# Mutating a minibinder against a DUF985 protein

A phenylalanine on a helix marked one side of the site, among strands and loops bearing further aromatic rings, prolines and charged side chains. It belonged to the target, a DUF985 domain-containing protein from Actinomycetes.

Target sequence: MTGIRRPATAEALDLQPHPEGGWYRETWRGEVTFRPPGYDGERATATAIYFLLTPGEESRWHVVRSAELWLWHGGGPLRLLLGGDGEQPDTRNPTELVLGTDLAAGQRPQAVVPPGVWQAARPAGDGEALVSCVVSPGFDFTDFRLLPEGNNGKAGNE

Starting 63-residue minibinder: SEEEEAARLLAALEAYIAEAEREGDRYTVQLLLSIKHVYEQTGDVAAFRRNMERYEDVRESRR

In silico complex, binder last:
Amino acid sequence: MTGIRRPATAEALDLQPHPEGGWYRETWRGEVTFRPPGYDGERATATAIYFLLTPGEESRWHVVRSAELWLWHGGGPLRLLLGGDGEQPDTRNPTELVLGTDLAAGQRPQAVVPPGVWQAARPAGDGEALVSCVVSPGFDFTDFRLLPEGNNGKAGNE
Amino acid sequence: SEEEEAARLLAALEAYIAEAEREGDRYTVQLLLSIKHVYEQTGDVAAFRRNMERYEDVRESRR
């Protein structure tokens, strides 16, 4: 029995649910590896994913040791939030960026989240948003932290 | 108990990882490791249950 209701875009791209929220699939992992200073071992030079957020979904507050480049592809605009480089994100006054192509409104089709900066995201309008995210040095789960959510089954910012 | 549920979820997760490794499905291995890592960092059993349920739902639909 399928209890899953994958959005059409997620089905077409064979995306899977991400623990931070949304739908993703790794599309590239660089074959060249190296030992970047400050990491606990080897990393690929970069990794890339598709990432999809549909209305009502969000990428929950998380932080990665490496820089992360967000590249907007289609759908509606995406709000990207930056919460600083502290032990906890500044959820009250984050920096907001809007990914999309309405340049006159201040949207930009790409943005870089600096290493160690907390980030979150959600659709800015009524439609889904499809992006790629590139992490360099490449993604490893030991470089990743997610802000804990409460036991009520929703993100803690209700 | 919440501790007993977490142990059952971890056992299921490890079995899924082993299955994905046998199939050479590196993307599924990465997803499952991410779910495991999030639980290990947060201790949030309810979120772990939901992530495992979502994984299992997608797994059935991809058969």
């Amino acid at each position: 029995m399928t209890g899953i209701r994958r959005p059409a875009t997620a089905e077409a791209l064979d995306l899977q649910p991400h623990p931070e929220g949304g739908w993703y699939r790794e599309t590239w992992r660089g074959e060249v590896t190296f030992r970047p200073p400050g990491y606990d071992g080897e990393r690929a030079t970069a990794t890339a994913i598709y990432f999809l957020l549909t209305p009502g979904e969000e990428s929950r507050w998380h932080v990665v040791r490496s820089a992360e480049l967000w590249l907007w592809h289609g759908g509606g605009p995406l709000r990207l939030l930056l919460g600083g480089d502290g032990e906890q994100p500044d959820t009250r006054n984050p920096t907001e960026l809007v990914l999309g192509t309405d340049l006159a409104a201040g949207q930009r089709p790409q943005a870089v989240v600096p290493p160690g900066v907390w980030q979150a995201a959600r659709p800015a309008g009524d439609g889904e948003a499809l992006v790629s995210c590139v992490v360099s040095p490449g993604f490893d789960f030991t470089d990743f932290r997610l802000l804990p959510e409460g036991n009520n089954g929703k993100a803690g910012n209700e | 108990s919440e501790e007993e549920e977490a142990a059952r979820l971890l056992a299921a997760l490890e079995a899924y990882i082993a299955e994905a490794e046998r199939e050479g499905d590196r993307y599924t291995v990465q997803l499952l490791l991410s779910i495991k890592h999030v639980y290990e960092q947060t201790g949030d059993v309810a979120a772990f249950r939901r992530n495992m349920e979502r994984y299992e739902d997608v797994r059935e639909s991809r058969r």

All structures and binding outcomes were computed from modelled interfaces, not measured. Each round mutated the best binder so far, the incumbent.

## The binder's second and third helices

Round 1 examined Gln30Lys in helix 2. The starting design had no reliable docking position, so its contacts were unknown. Predicted binding was essentially unaffected, and the variant likewise lacked a settled position.

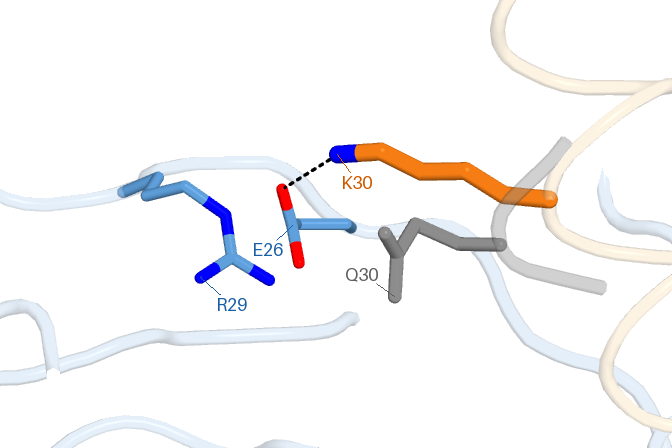
Gln30Lys near target Glu26 and Arg29, with the old side chain gray, the new one orange and target residues blue. Each close-up shows one of several predicted models, with close polar atoms joined by dashes; the discussion ignores those that don't recur across predictions.

Once Leu33Val was introduced into the same helix in round 2, the modelled interaction weakened. Neither design docked reliably, so no contacts explained the loss.

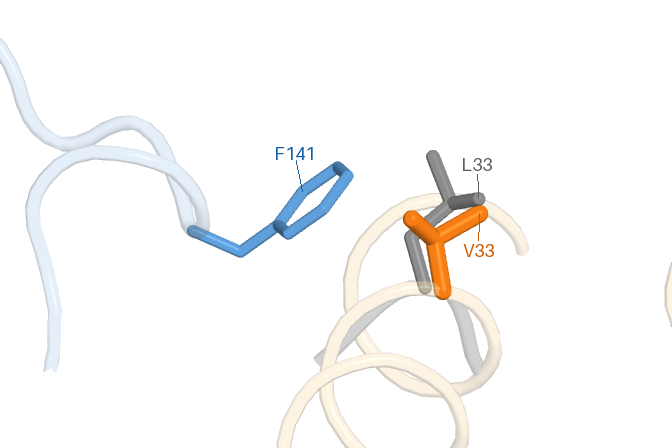
Leu33Val near target Phe141.

In round 3, Ala47Ser+Asp57Gly+Ser61Ala changed helix 3, where contacts were equally undefined. The combination was predicted to be unfavorable for binding, again without a structural explanation.

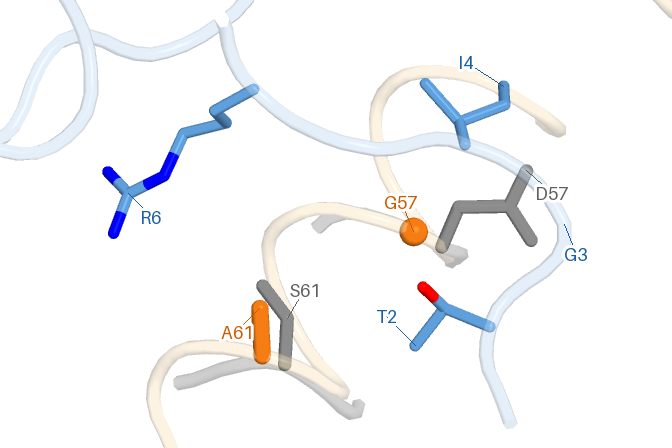
Asp57Gly and Ser61Ala near target Thr2, Ile4 and Arg6.

Round 4 tested Tyr27Gln, early in helix 2, where the tyrosine had no assignable partners. Predicted binding improved greatly, and this variant became the incumbent. The binder now docked in a defined position, with Gln27 lying against target Arg25 and Glu26 and hydrogen-bonding to the latter's backbone. A slim amide probably suited this strand better than a bulky ring.

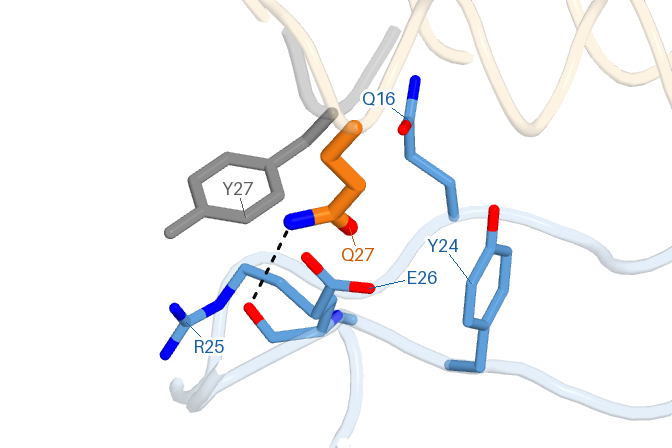
Tyr27Gln near target Tyr24, Arg25 and Glu26.

## Along the target's strands and loops

Round 5 combined Leu31Phe+Gln41Arg+Glu60Leu. Leu31 had rested against target Gln16 and Tyr24, and Gln41 against target Arg145, while binder Glu60 had no consistent partner. Computed affinity was far lower than the incumbent's, and the docking became uncertain. Crowding at position 31 was one possible cause.

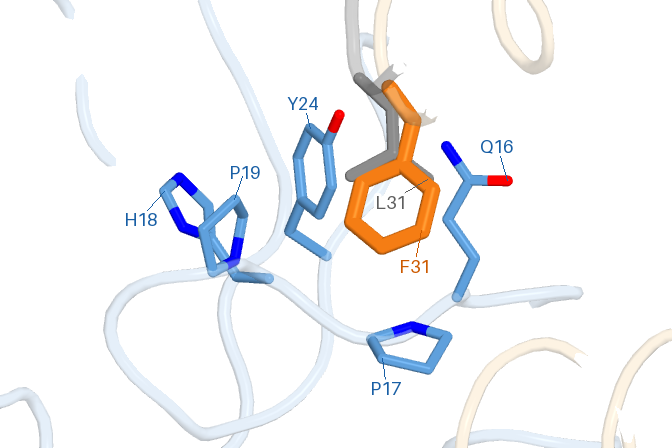
Leu31Phe near target Gln16, Pro19 and Tyr24.

Round 6 repeated Gln30Lys, now that Gln30 hydrogen-bonded to target Asp140 and the Phe141 backbone. The variant was expected to bind far more weakly. Lys30 formed a salt bridge with target Glu26 but approached the positive target Arg29, and neighboring packing shifted. Lost hydrogen bonds and repulsion probably outweighed the bridge, whereas round 1 had offered no settled interface to disturb.

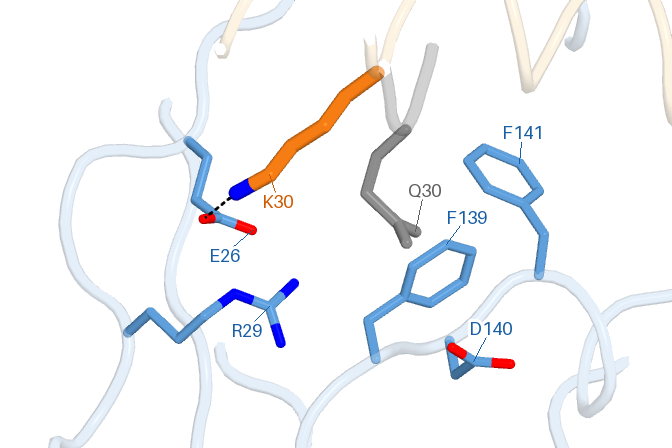
Gln30Lys near target Glu26, Arg29, Asp140 and Phe141.

Round 7 examined Thr28Arg+Arg50Lys+Arg54Ile. Thr28 had grazed target Gln16, Arg50 had paired with target Glu149, and Arg54 had lain on target Pro17 while hydrogen-bonding to the His18 backbone. Predicted binding was greatly diminished, and no reliable placement remained. Isoleucine's side chain could not supply that hydrogen bond, although any of the mutations might have contributed.

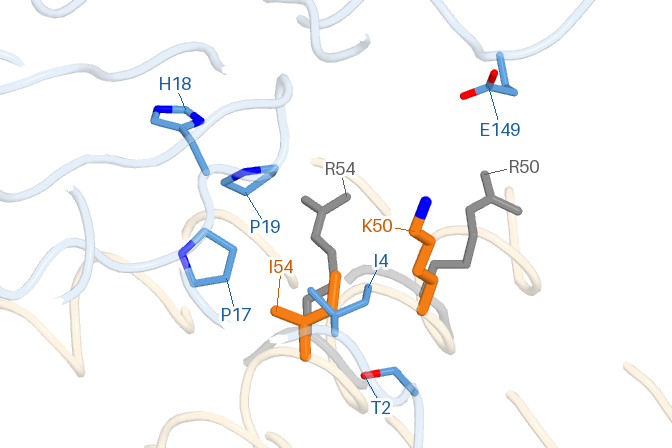
Arg54Ile and Arg50Lys near target Pro17, His18 and Glu149.

## The aromatic patch and its neighbors

Round 8 brought Ser34Phe+Val38Ile+Asp57Ala. Ser34 had only brushed target Pro19, Phe139 and Phe141; Val38 had contacted target Phe144 and Leu146, and Asp57 target Thr2. With these mutations the modelled interaction strengthened, and all three joined Gln27 in the incumbent. Phe34 nestled among target His18, Pro19, Phe139, Phe141 and Phe144, Ile38 kept valine's partners, and Ala57 met target Ile4. Filling the aromatic patch plausibly helped, although no mutation was tested alone.

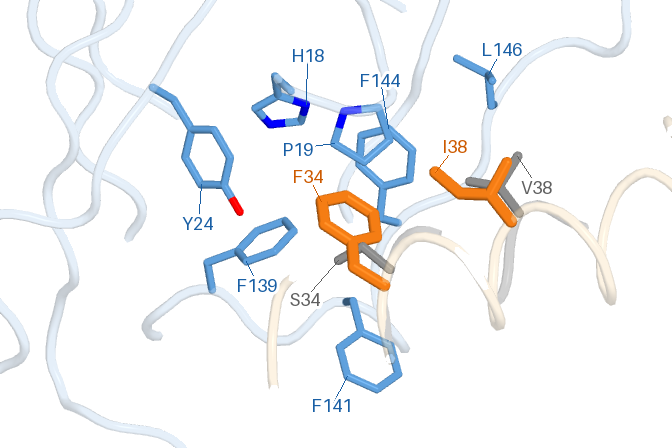
Ser34Phe and Val38Ile near target Pro19, Phe139, Phe141, Phe144 and Leu146.

Round 9 tested His37Arg+Asn51Leu+Arg54Phe. His37 had hydrogen-bonded to the target backbone at Phe141 and Phe144, and Arg54 at His18 and Gly22, while Asn51 had touched target Pro19. The set was predicted to be strongly unfavorable. The binder lost its defined position, perhaps because both helices gave up backbone anchors together.

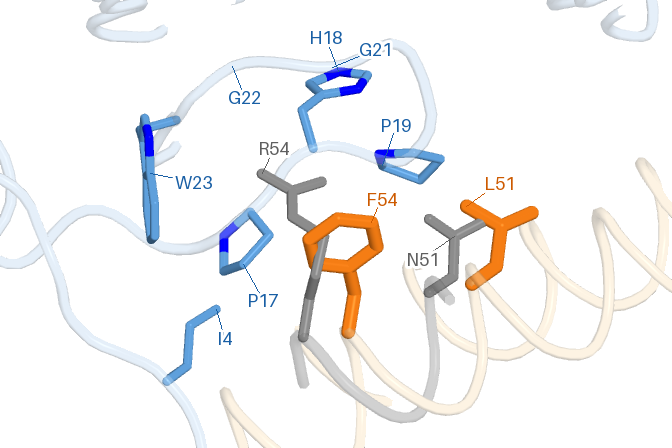
Arg54Phe and Asn51Leu near target His18, Pro19 and Gly22.

In round 10, Leu33Ile+Arg54Tyr+Ala57Tyr replaced the leucine against target Phe141, the backbone-binding arginine and the alanine against target Ile4. Predicted binding deteriorated sharply. Ile33 kept its partner, and Tyr57 spread across target Ile4, Arg5 and Arg6. Tyr54 retained packing against target Ile4 and Pro17 but lacked the backbone hydrogen bonds, suggesting that packing alone was insufficient there.

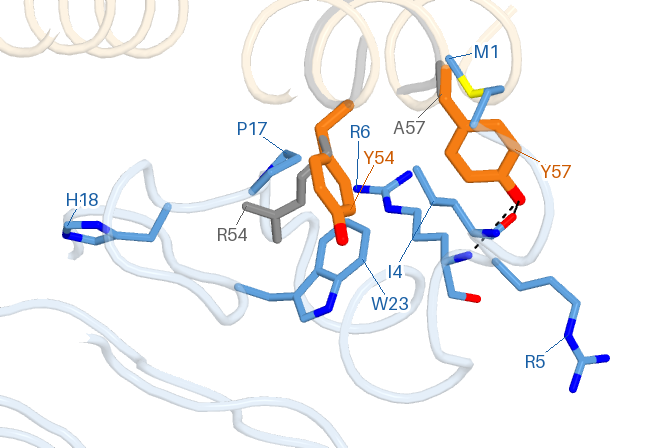
Arg54Tyr and Ala57Tyr near target Ile4, Arg6, Pro17 and His18.

Round 11 combined Phe34Arg+Gln41Ala+Asn51Glu. Phe34 had occupied the aromatic patch, Gln41 had touched target Arg145 and hydrogen-bonded to the Leu146 backbone, and Asn51 had leaned on target Pro19. Computed affinity was far lower. Arg34 hydrogen-bonded to target His18 but missed Phe141, Ala41 made no lasting contact, and Glu51 only skimmed the surface. A charge among nonpolar rings and the lost contacts could each have been costly.

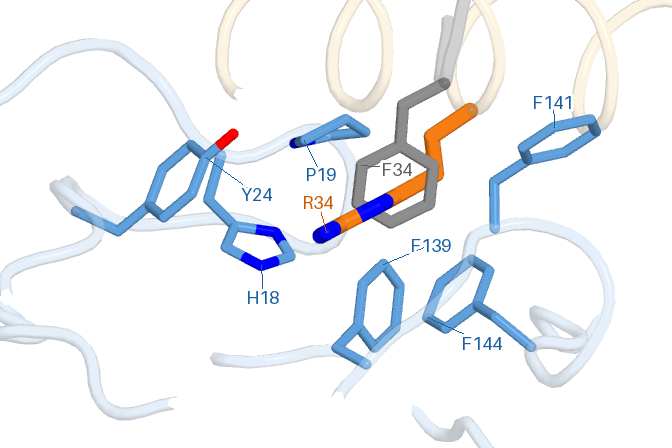
Phe34Arg near target His18, Phe139, Phe141 and Phe144.

## The rim and center of the interface

Round 12 tested Thr28Ser, where threonine had hydrogen-bonded to target Gln16. The variant was expected to bind about as tightly, and the incumbent stayed. Serine preserved the bond, implying that threonine's methyl group mattered little.

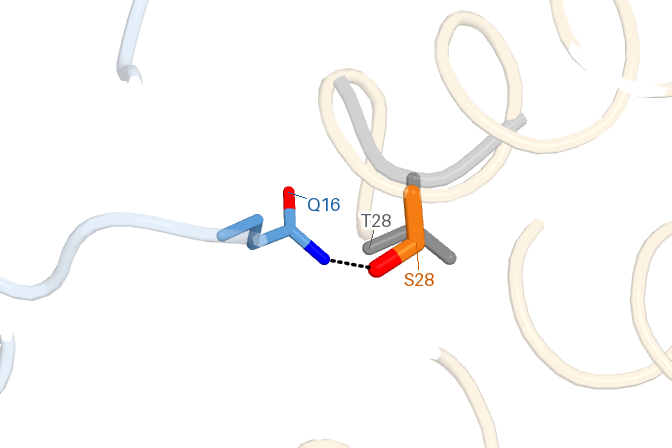
Thr28Ser near target Gln16.

Round 13 examined Gln27Asn+Phe34Leu+Val58Phe. Gln27 had bonded to the target Glu26 backbone, Phe34 had filled the patch, and Val58 had contacted target Arg6, Pro17 and Trp23. Predicted binding was essentially unaffected, and nothing was carried forward. Asn27 made a backbone hydrogen bond with target Gln16, Leu34 retained target Pro19, Phe141 and Phe144, and Phe58 exchanged target Trp23 for Gln16. Leucine apparently served in the patch, though gains and losses might have cancelled.

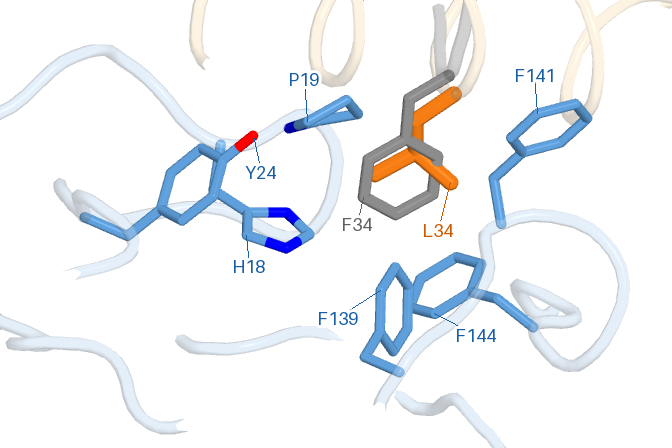
Phe34Leu near target Pro19, Phe141 and Phe144.

In round 14, Ala57Gly removed the methyl group resting on target Ile4. The modelled interaction persisted almost unaltered, and the incumbent kept alanine. Glycine scarcely reached Ile4, so that contact probably contributed little.

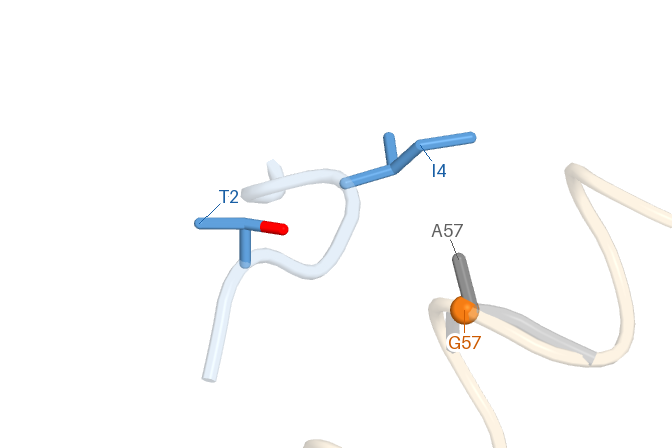
Ala57Gly near target Thr2 and Ile4.

Round 15 brought Arg26Trp+Leu33Lys+Ile38Met. Binder Arg26 had formed a salt bridge with target Glu26, Leu33 had covered target Phe141, and Ile38 had met target Phe144 and Leu146. The combination was predicted to be unfavorable. Trp26 found no consistent partner, Lys33 stayed against Phe141, and Met38 additionally reached target Pro19, while binder His37 lost its bond to Phe144. The missing polar interactions, or a charge beside the ring, may have been responsible.

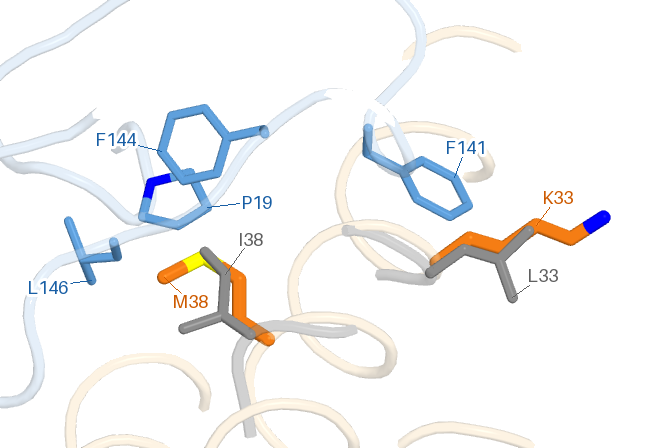
Ile38Met and Leu33Lys near target Pro19, Phe141, Phe144 and Leu146.

Round 16 tested Phe34Tyr+Glu53Asp+Arg62Glu. Phe34 had sat in the patch, Glu53 had grazed target Thr2 and Ile4, and Arg62 had paired with target Asp14 near Arg6. Predicted binding deteriorated greatly. Tyr34 kept the same partners, while Glu62 paired with target Arg6 and hydrogen-bonded to Gln16 but approached the negative Asp14. These contacts did not readily explain so large a loss; burying tyrosine's hydroxyl was one possibility.

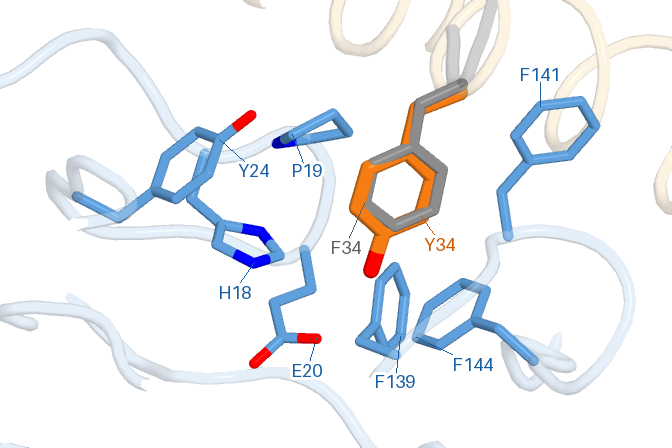
Phe34Tyr near target His18, Pro19, Phe139, Phe141 and Phe144.

## The whole interface

The best design was the round 8 variant, Tyr27Gln+Ser34Phe+Val38Ile+Asp57Ala, which docked confidently and was predicted to bind far better than the start.

Final sequence: SEEEEAARLLAALEAYIAEAEREGDRQTVQLLLFIKHIYEQTGDVAAFRRNMERYEAVRESRR

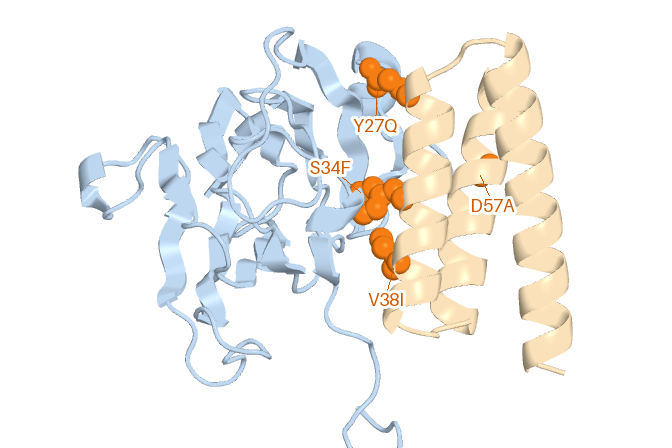
The final complex, with the target pale blue, the binder pale orange and side chains differing from the start as orange spheres.

The predictions favored a nonpolar center on binder helix 2: phenylalanine, or perhaps leucine, at 34 in the aromatic patch, Leu33 against target Phe141, Leu31 against target Pro19 and Tyr24, and a branched aliphatic residue at 38 against target Phe144 and Leu146.

Around it, they favored side chains that hydrogen-bonded to the target's backbone: Gln27, which gave the clearest single gain, along with His37, Gln41 and Arg54. Binder Arg26, Arg50 and Arg62 supplied salt bridges. Position 28 accepted threonine or serine, and position 57 alanine or glycine.

Single mutations argued against tyrosine at 27, valine at 33 and, in the docked binder, lysine at 30. Combined mutations argued, less directly, against arginine or tyrosine at 34 and against trading backbone hydrogen bonds for hydrophobic bulk, especially at 54.